The target is holo-[acyl-carrier-protein] synthase from Gordonia.

Target sequence: MRISVGCDLIDVADVAESIDTFGDRYLHRVYTEQEVAACEGSAFAERLAARFAAKEAVIKALGMVDVPTPLREIEVVSRAGVPSVVLSGGVARWADACGWSGSSVSLSHTGSQAMAVVMGFVRE

Starting nanobody, numbered sequentially rather than by an antibody scheme: EVQLVESGGGLVQAGGSLRLFCAASGFTFSSSLMAWLRQAPGKRREWVALIIHDGSAEYADSVKDRFTISRDNAKNTVSLQMNSLKPEDTAIYFCARYLHFIPLLWGQGTQVTVSS

Folding the sequences together gives this model.
């Protein structure tokens, strides 16, 4: 088994601006309804930015550079405060073709930056 | 250098038309979401139109059916045809590049003034 790693760091202000400018158009294009609901409340932009970073980290770990990637197909779900990644559609098919048998994710943010690290577990 | 440069702004009377152009250099234009935004004096910046890599376009309700965004990937340009202009369309118009709706690059803006 090999490890495939991706990480991403993003300015929270960029996500906040996209929310302010595009509203639901941004939210519905990038996030699932469940992701948006999970982030509601304090630190909304920060938590969404961390999820955006997770989607980008997955893309890097899968080697999907310059491939049109529907970000809704990369969903960050949280159970008892523990995040995990669920893939669907074309992204799921790509991951299966790469031999991904599972993944792990960690999210972090401050008031100004958010990051995610994704590890894909790859069958040899 | 990576940049966006707007042109085509100016003075026009109400009911008139203008066409704005945005020229891009230093990056692959064809994979970007490109947008026009505007900012009137004392108001916050608002989006006007956007166009994605496949040529599909979306418009703010305030300009729908009057404005048309288009892109020319061979020339690395995006344009905004503005018809039936109203005084409330007076603003600085900005071209912007986005990836997954996150802003990457802004132009300097071009002034559009619509007189009554």
């Amino acid at each position: 088994m090999r490890i495939s790693v991706g990480c991403d760091l993003i300015d929270v202000a960029d996500v906040a601006e996209s929310i302010d400018t595009f509203g639901d158009r941004y939210l519905h294009r990038v996030y699932t309804e469940q992701e948006v609901a999970a982030c509601e409340g304090s630190a909304f932009a920060e938590r969404l930015a961390a999820r955006f970073a997770a989607k980008e980290a997955v893309i890097k770990a899968l080697g999907m550079v310059d491939v049109p990637t529907p970000l809704r197909e990369i969903e960050v779900v949280s159970r008892a405060g523990v995040p995990s990644v669920v893939l669907s559609g074309g992204v799921a098919r790509w991951a299966d073709a790469c031999g991904w048998s599972g993944s792990s994710v960690s999210l972090s943010h401050t008031g100004s930056q958010a990051m995610a690290v994704v590890m894909g577990f790859v069958r040899e | 250098e990576v940049q966006l440069v707007e042109s085509g702004g100016g003075l026009v009377q109400a009911g008139g038309s203008l066409r704005l152009f945005c020229a891009a250099s230093g990056f692959t234009f064809s994979s970007s979401l490109m947008a026009w935004l505007r900012q009137a004096p004392g108001k916050r910046r608002e989006w006007v139109a956007l166009i994605i890599h496949d040529g599909s376009a979306e418009y703010a309700d305030s300009v729908k059916d009057r404005f048309t965004i288009s892109r020319d990937n061979a020339k690395n340009t995006v344009s905004l045809q503005m018809n039936s202009l109203k005084p409330e369309d007076t603003a600085i118009y900005f071209c912007a590049r986005y990836l997954h709706f996150i802003p990457l690059l802004w132009g300097q803006g071009t002034q559009v003034t619509v007189s009554s």

All structures and binding outcomes here are computed predictions, not experimental measurements.

The first variant, E58M + F101T, ranks far worse than the starting design. Originally, E58 in the binder's CDR2 loop forms salt bridges with target R25 and R29, while F101 in CDR3 lies against target F22, Y26 and R29 and makes a backbone hydrogen bond to S18. With the charge and ring both removed, the model finds no reliable placement for the binder. Either replacement could be responsible, and the starting design remains the running best.

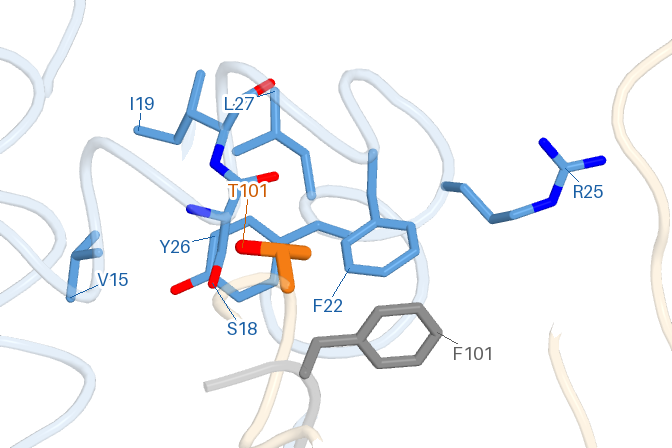
F101T is overlaid on the earlier pose near target S18, F22 and Y26, with the old side chain gray, the new one orange and target residues blue. These views use one predicted model apiece and draw its polar contacts as dashes; the text counts only contacts that most of the models share.

With Y98F + F101R, predicted binding is much weaker. Both original CDR3 rings rest on target F22, whereas the variant has no dependable bound structure. Position 98 loses only a hydroxyl, so the likelier cause is the arginine, which would bring positive charge close to target R29, although the pair does not isolate it.

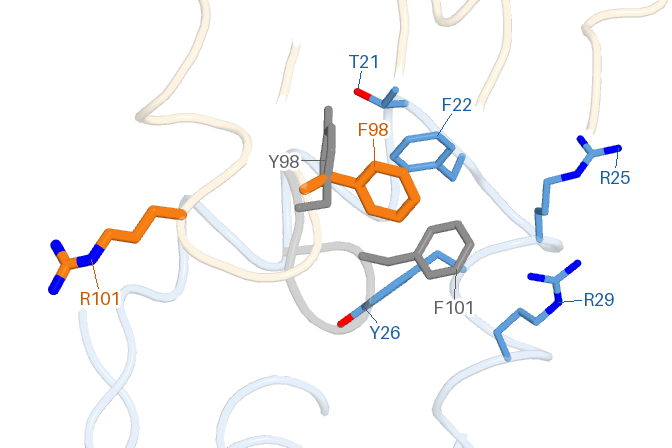
Y98F + F101R is overlaid on the earlier pose beside target F22, R25, Y26 and R29.

Y98M alone gives a predicted loss. Methionine still touches target F22, but binder I102 loses contact with target V15. A flexible chain may support the CDR3 loop less well than a flat, rigid ring, even when it reaches the same partner.

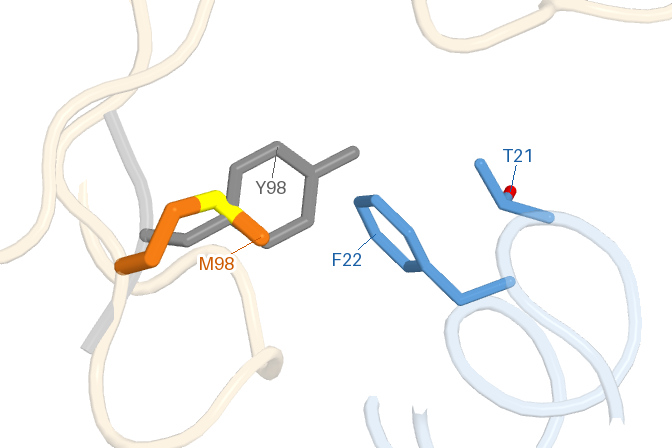
Y98M is shown beside target T21 and F22.

The variant E58D + Y59R + I102L ranks worse. Aspartate, one carbon shorter than glutamate, keeps the salt bridge to target R25 but loses the one to R29. In CDR3, I102 fits against target I10, D14, V15, Y26 and F52, and the differently branched leucine gives up I10 and Y26. Binder position 59 only grazes target R25 before and after. Reach and shape thus seem to matter even when charge and hydrophobicity are conserved.

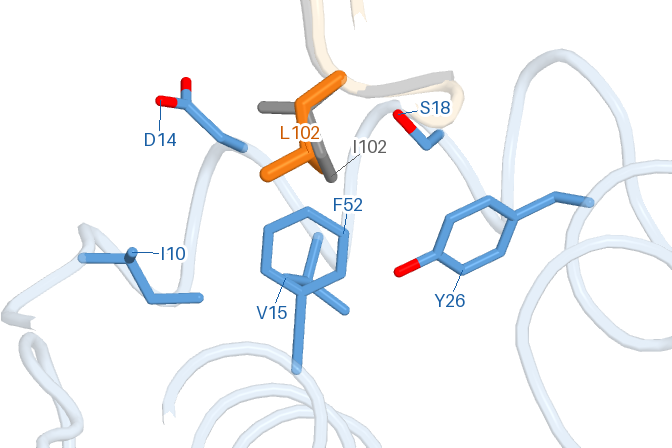
I102L is shown among target I10, D14, V15, Y26 and F52.

P103R makes the nanobody more likely to bind, by the model. The CDR3 proline rests against target D14, whereas arginine lies along target E17 and forms a salt bridge with it. Pairing with this acidic helix apparently outweighs the loss of contact between binder I102 and target Y26. P103R is carried forward in the running best.

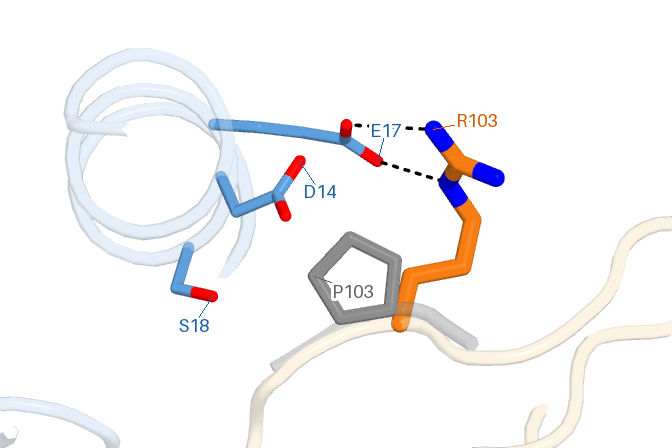
P103R is shown with target D14, E17 and S18.

With I52E + F101W, the modelled interface improves. In CDR2, I52 has no stable partner, but glutamate there forms a salt bridge with target R29. Tryptophan at binder position 101 preserves the backbone hydrogen bond to target S18 and the packing against F22, Y26 and R29, and its larger ring system also reaches R25 and V30. Either gain could explain the result, and both replacements join the running best.

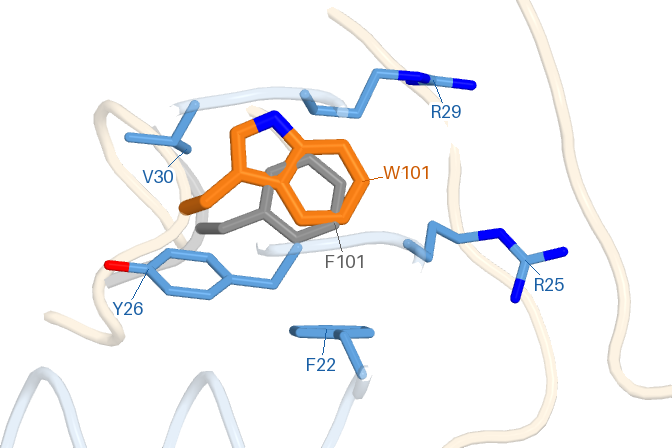
F101W is shown among target F22, R25, Y26, R29 and V30.

E58I + I102P brings a large predicted loss. Isoleucine at 58 touches target F22 and R25 but cannot form the salt bridges to R25 and R29. Proline retains the partners of I102 and adds target Y26. The binder also shifts: its R103 reaches target D8 and L9, while its R44, W47 and Y98 part from target D20, R25 and F22, respectively. The missing charge, proline's backbone constraint or both may be to blame.

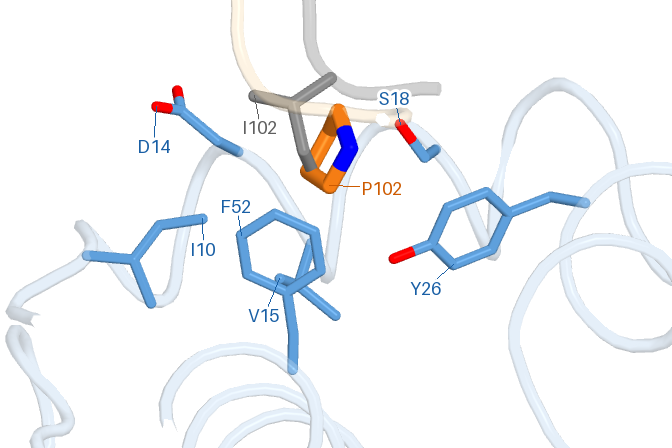
I102P is shown among target I10, D14, V15, Y26 and F52.

For L50G + Y98M, predicted binding is much weaker. Binder L50 in CDR2 and Y98 both press against target F22. Methionine maintains its contact, but glycine has no side chain to offer. Binder W47 and W101 also lose some packing, and new CDR3 contacts elsewhere do not compensate. Since Y98M alone costs less in an earlier background, removing the leucine probably adds to the damage.

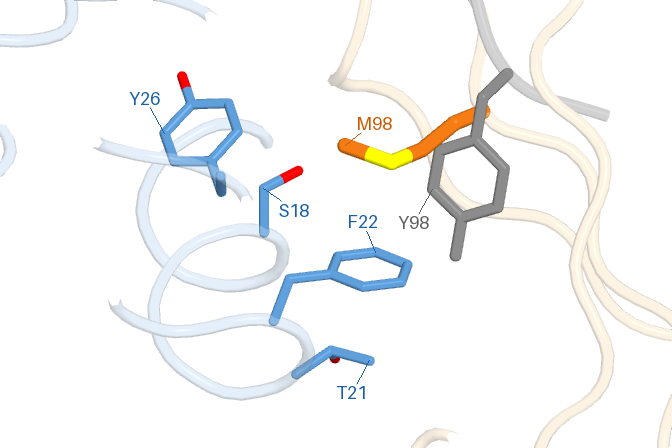
Y98M is shown near target S18, T21, F22 and Y26.

S31T leaves predicted binding essentially unchanged. Neither serine nor threonine at this CDR1 position holds a lasting contact with the target, so the added methyl group appears to have little to act on. The running best keeps S31.

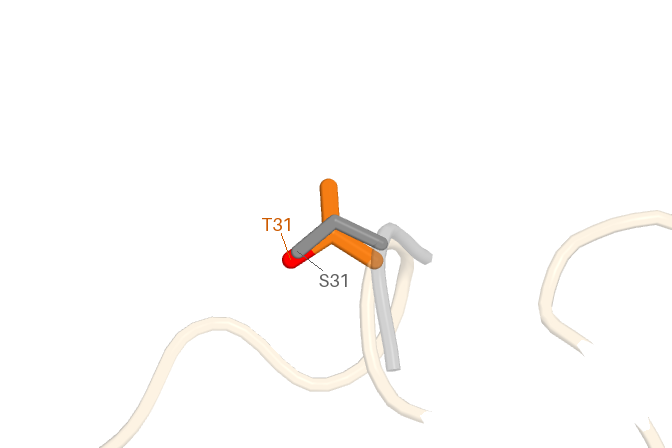
S31T is shown with no target residue near enough to draw.

Under Y98N + R103Y, the modelled interface deteriorates sharply. The small, polar asparagine only brushes target F22. Tyrosine at 103 gives up the salt bridge to target E17 for glancing contacts with D8, I10, D14, F52 and E56. Binder L104 now meets target F22, but this seems a poor exchange for the tyrosine packing and the charge pair.

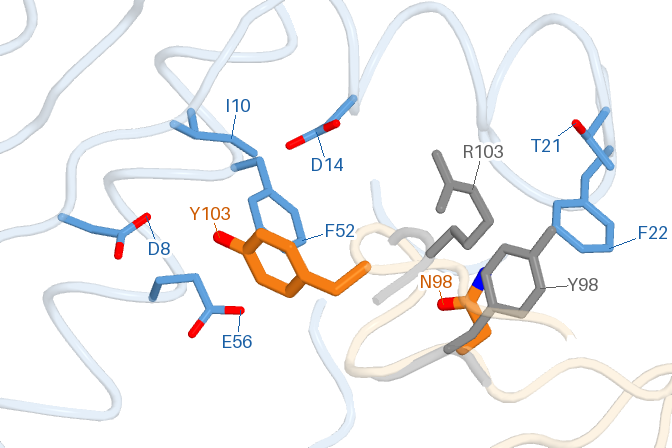
Y98N + R103Y is shown with target D8, I10, D14, F22, F52 and E56.

Y98T + W101F + R103F ranks far worse than the running best. Threonine loses target F22, and the smaller ring at 101 no longer reaches target R25 or V30. Phenylalanine at 103 lies against target E17, T21 and F22 but cannot form a salt bridge. Binder H100 also loses its hydrogen bond to target E56, so the cost cannot be assigned to any one change.

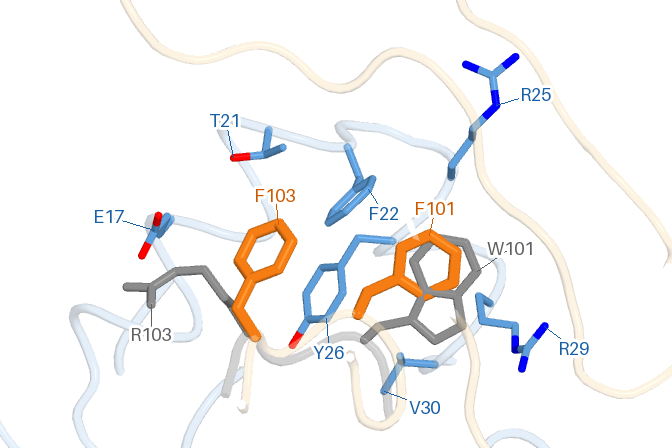
W101F + R103F is shown with target E17, T21, F22, R25 and V30.

By the model, H53W + Y98E + R103W is far less likely to bind. In the running best, binder H53 touches target P68, Y98 touches F22 and R103 pairs with E17. The variant cannot be placed with confidence, so its contacts offer no explanation. A carboxylate beside the nonpolar F22 and the loss of the positive charge facing E17 are both plausible liabilities.

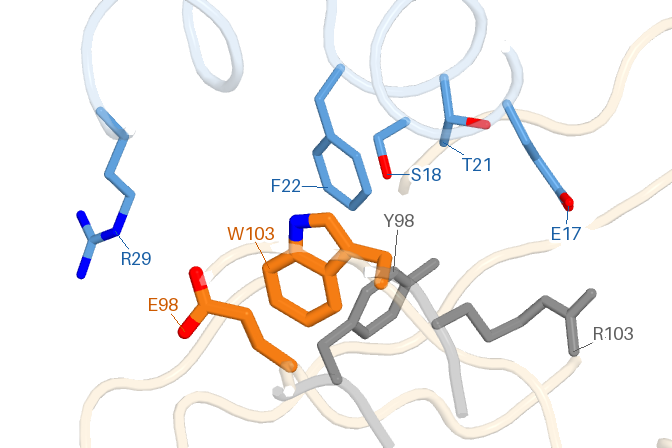
Y98E + R103W is shown with target E17, S18, T21, F22 and R29.

L50N + E58V + W101E produces a large predicted loss, with no trustworthy bound arrangement. The replacements put polar groups where binder L50 and W101 cover target F22, and a nonpolar group where E58 pairs with target R25 and R29. An acid at 101 might seem suited to those arginines, but it does not rescue this combination, perhaps because it cannot cover the neighboring aromatic surface.

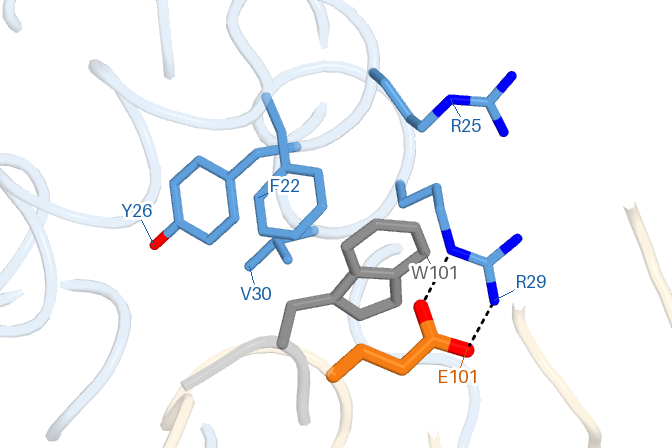
W101E is shown among target F22, R25, Y26, R29 and V30.

The variant L50H + Y98N + R103K ranks far worse, and its position on the target is unresolved. Lysine preserves the positive charge that faces target E17. Suspicion therefore falls more on the polar replacements for binder L50 and Y98, which both lie against target F22, though lysine's shorter reach could also matter.

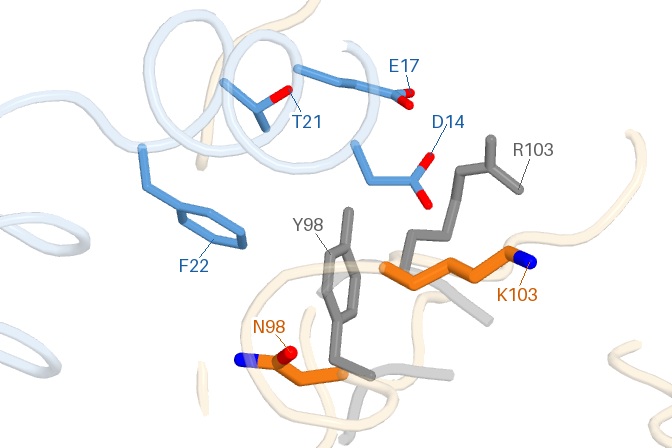
Y98N + R103K is shown with target D14, E17, T21 and F22.

S31T + A57P + L99W yields a predicted gain. None of the original residues has a persistent target contact. Tryptophan at 99 in CDR3 now spreads across the target loop at D66, V67 and P68, binder T31 also meets P68, and binder H100 gains a hydrogen bond to the backbone of target T69. Binder P57 remains without a partner. Because S31T alone is neutral, the broad tryptophan ring is the likeliest contributor, but it is not tested separately. All three replacements enter the running best.

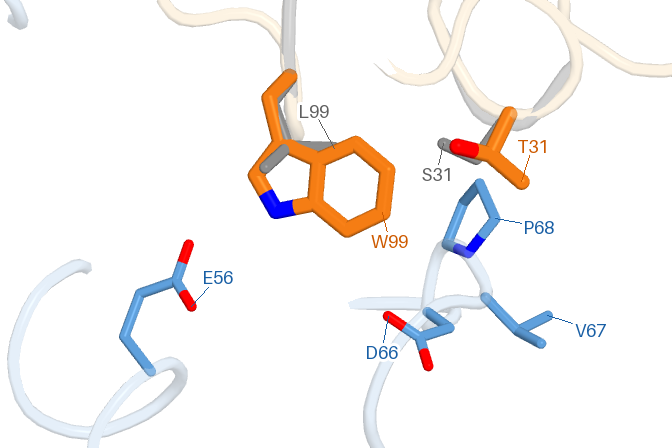
S31T + L99W is shown with target E56, D66, V67 and P68.

With I102N, predicted binding is weaker. Isoleucine contacts target I10, D14, V15 and F52, whereas asparagine keeps only F52, and binder H100 loses its hydrogen bond to target T69. The two side chains are similar in size, so this single replacement suggests that the largely hydrophobic patch prefers a nonpolar occupant to an amide.

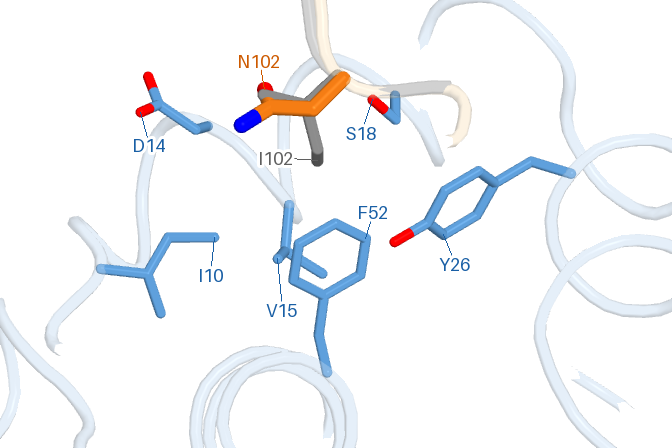
I102N is shown among target I10, D14, V15 and F52.

H100L + W101F makes the modelled interface deteriorate greatly. Like histidine, leucine fits against target F52 and L71, but its side chain cannot hydrogen-bond to E56 or the T69 backbone. Phenylalanine again gives up target R25 and V30. Binder W99 picks up a hydrogen bond to target E56 while leaving V67 and P68. Lost polar bonds and reduced packing may both contribute.

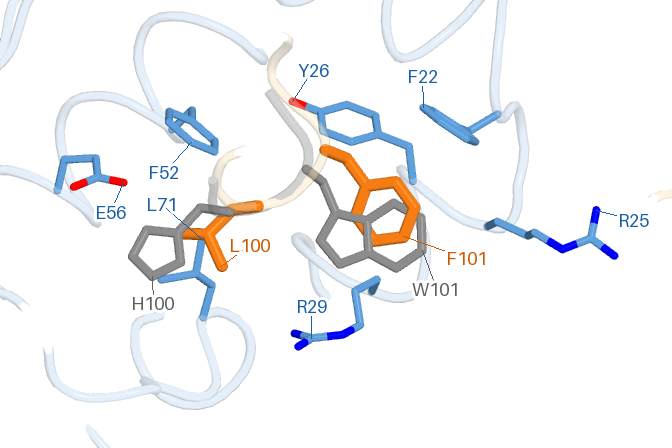
H100L + W101F is shown with target F22, R25, Y26, F52, E56 and L71.

T31V + W99L + R103L is less likely to bind, by the model. Neither leucine holds on to the target, so the loop packing of binder W99 and the salt bridge of R103 disappear, along with the bond from binder H100 to target T69. There may be partial compensation, since binder V31 touches target D66 and P68, binder T28 hydrogen-bonds to D66, and framework R45 pairs with target E17.

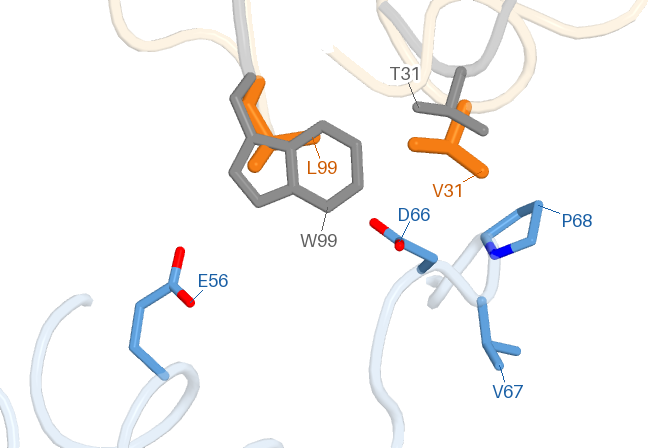
T31V + W99L is shown with target E56, D66, V67 and P68.

For E58F + Y59N + Y98N, the predicted loss is large. Phenylalanine leans on target R25 but forfeits the salt bridges to R25 and R29, and position 59 loses its faint contact with R25. Binder N98 still touches target F22. Despite some new contacts elsewhere, binder W47 separates from target R25, and W99 from V67 and P68. The result is consistent with a need for glutamate at 58, without isolating it.

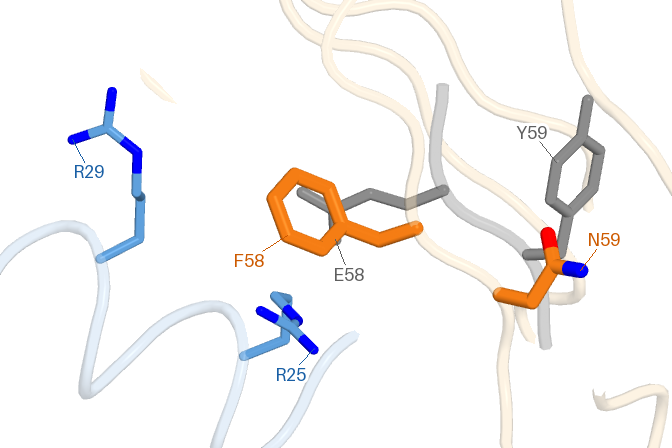
E58F + Y59N is shown beside target R25 and R29.

The best design overall carries S31T + I52E + A57P + L99W + F101W + P103R. It ranks far better than the starting nanobody, and its interface is predicted with confidence.

Final sequence: EVQLVESGGGLVQAGGSLRLFCAASGFTFSTSLMAWLRQAPGKRREWVALIEHDGSPEYADSVKDRFTISRDNAKNTVSLQMNSLKPEDTAIYFCARYWHWIRLLWGQGTQVTVSS

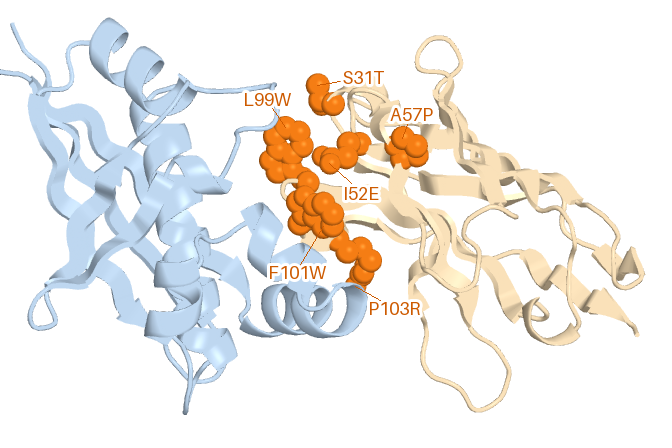
The whole final complex is shown with the target pale blue, the binder pale orange and the side chains that differ from the start as orange spheres.

Against this target, the predictions favor a binder that surrounds target F22 with hydrophobic and aromatic side chains: framework W47, L50 in CDR2, and Y98 and W101 in CDR3. Tryptophan at 101 extends that coverage to target R25 and V30. Nearby, they favor isoleucine at 102 for the patch around target I10, V15 and F52, and histidine at 100, which combines packing against target F52 and L71 with hydrogen bonds to E56 and T69. A broad ring at binder position 99, accompanied by T31 and H53, engages the target loop around P68.

Around this core, the predictions favor long, complementary charges: binder glutamates at 52 and 58 facing the basic pair R25 and R29, and arginine at 103 facing target E17. Single replacements support the preferences for Y98, I102 and R103, while the others are inferred from combined changes and modelled contacts. The changes to avoid, by the model, are shrinking the side chains around target F22 or making them polar, putting a polar residue at binder position 102, shortening or neutralizing E58, and giving up the polar bonds of H100 or R103 for packing alone.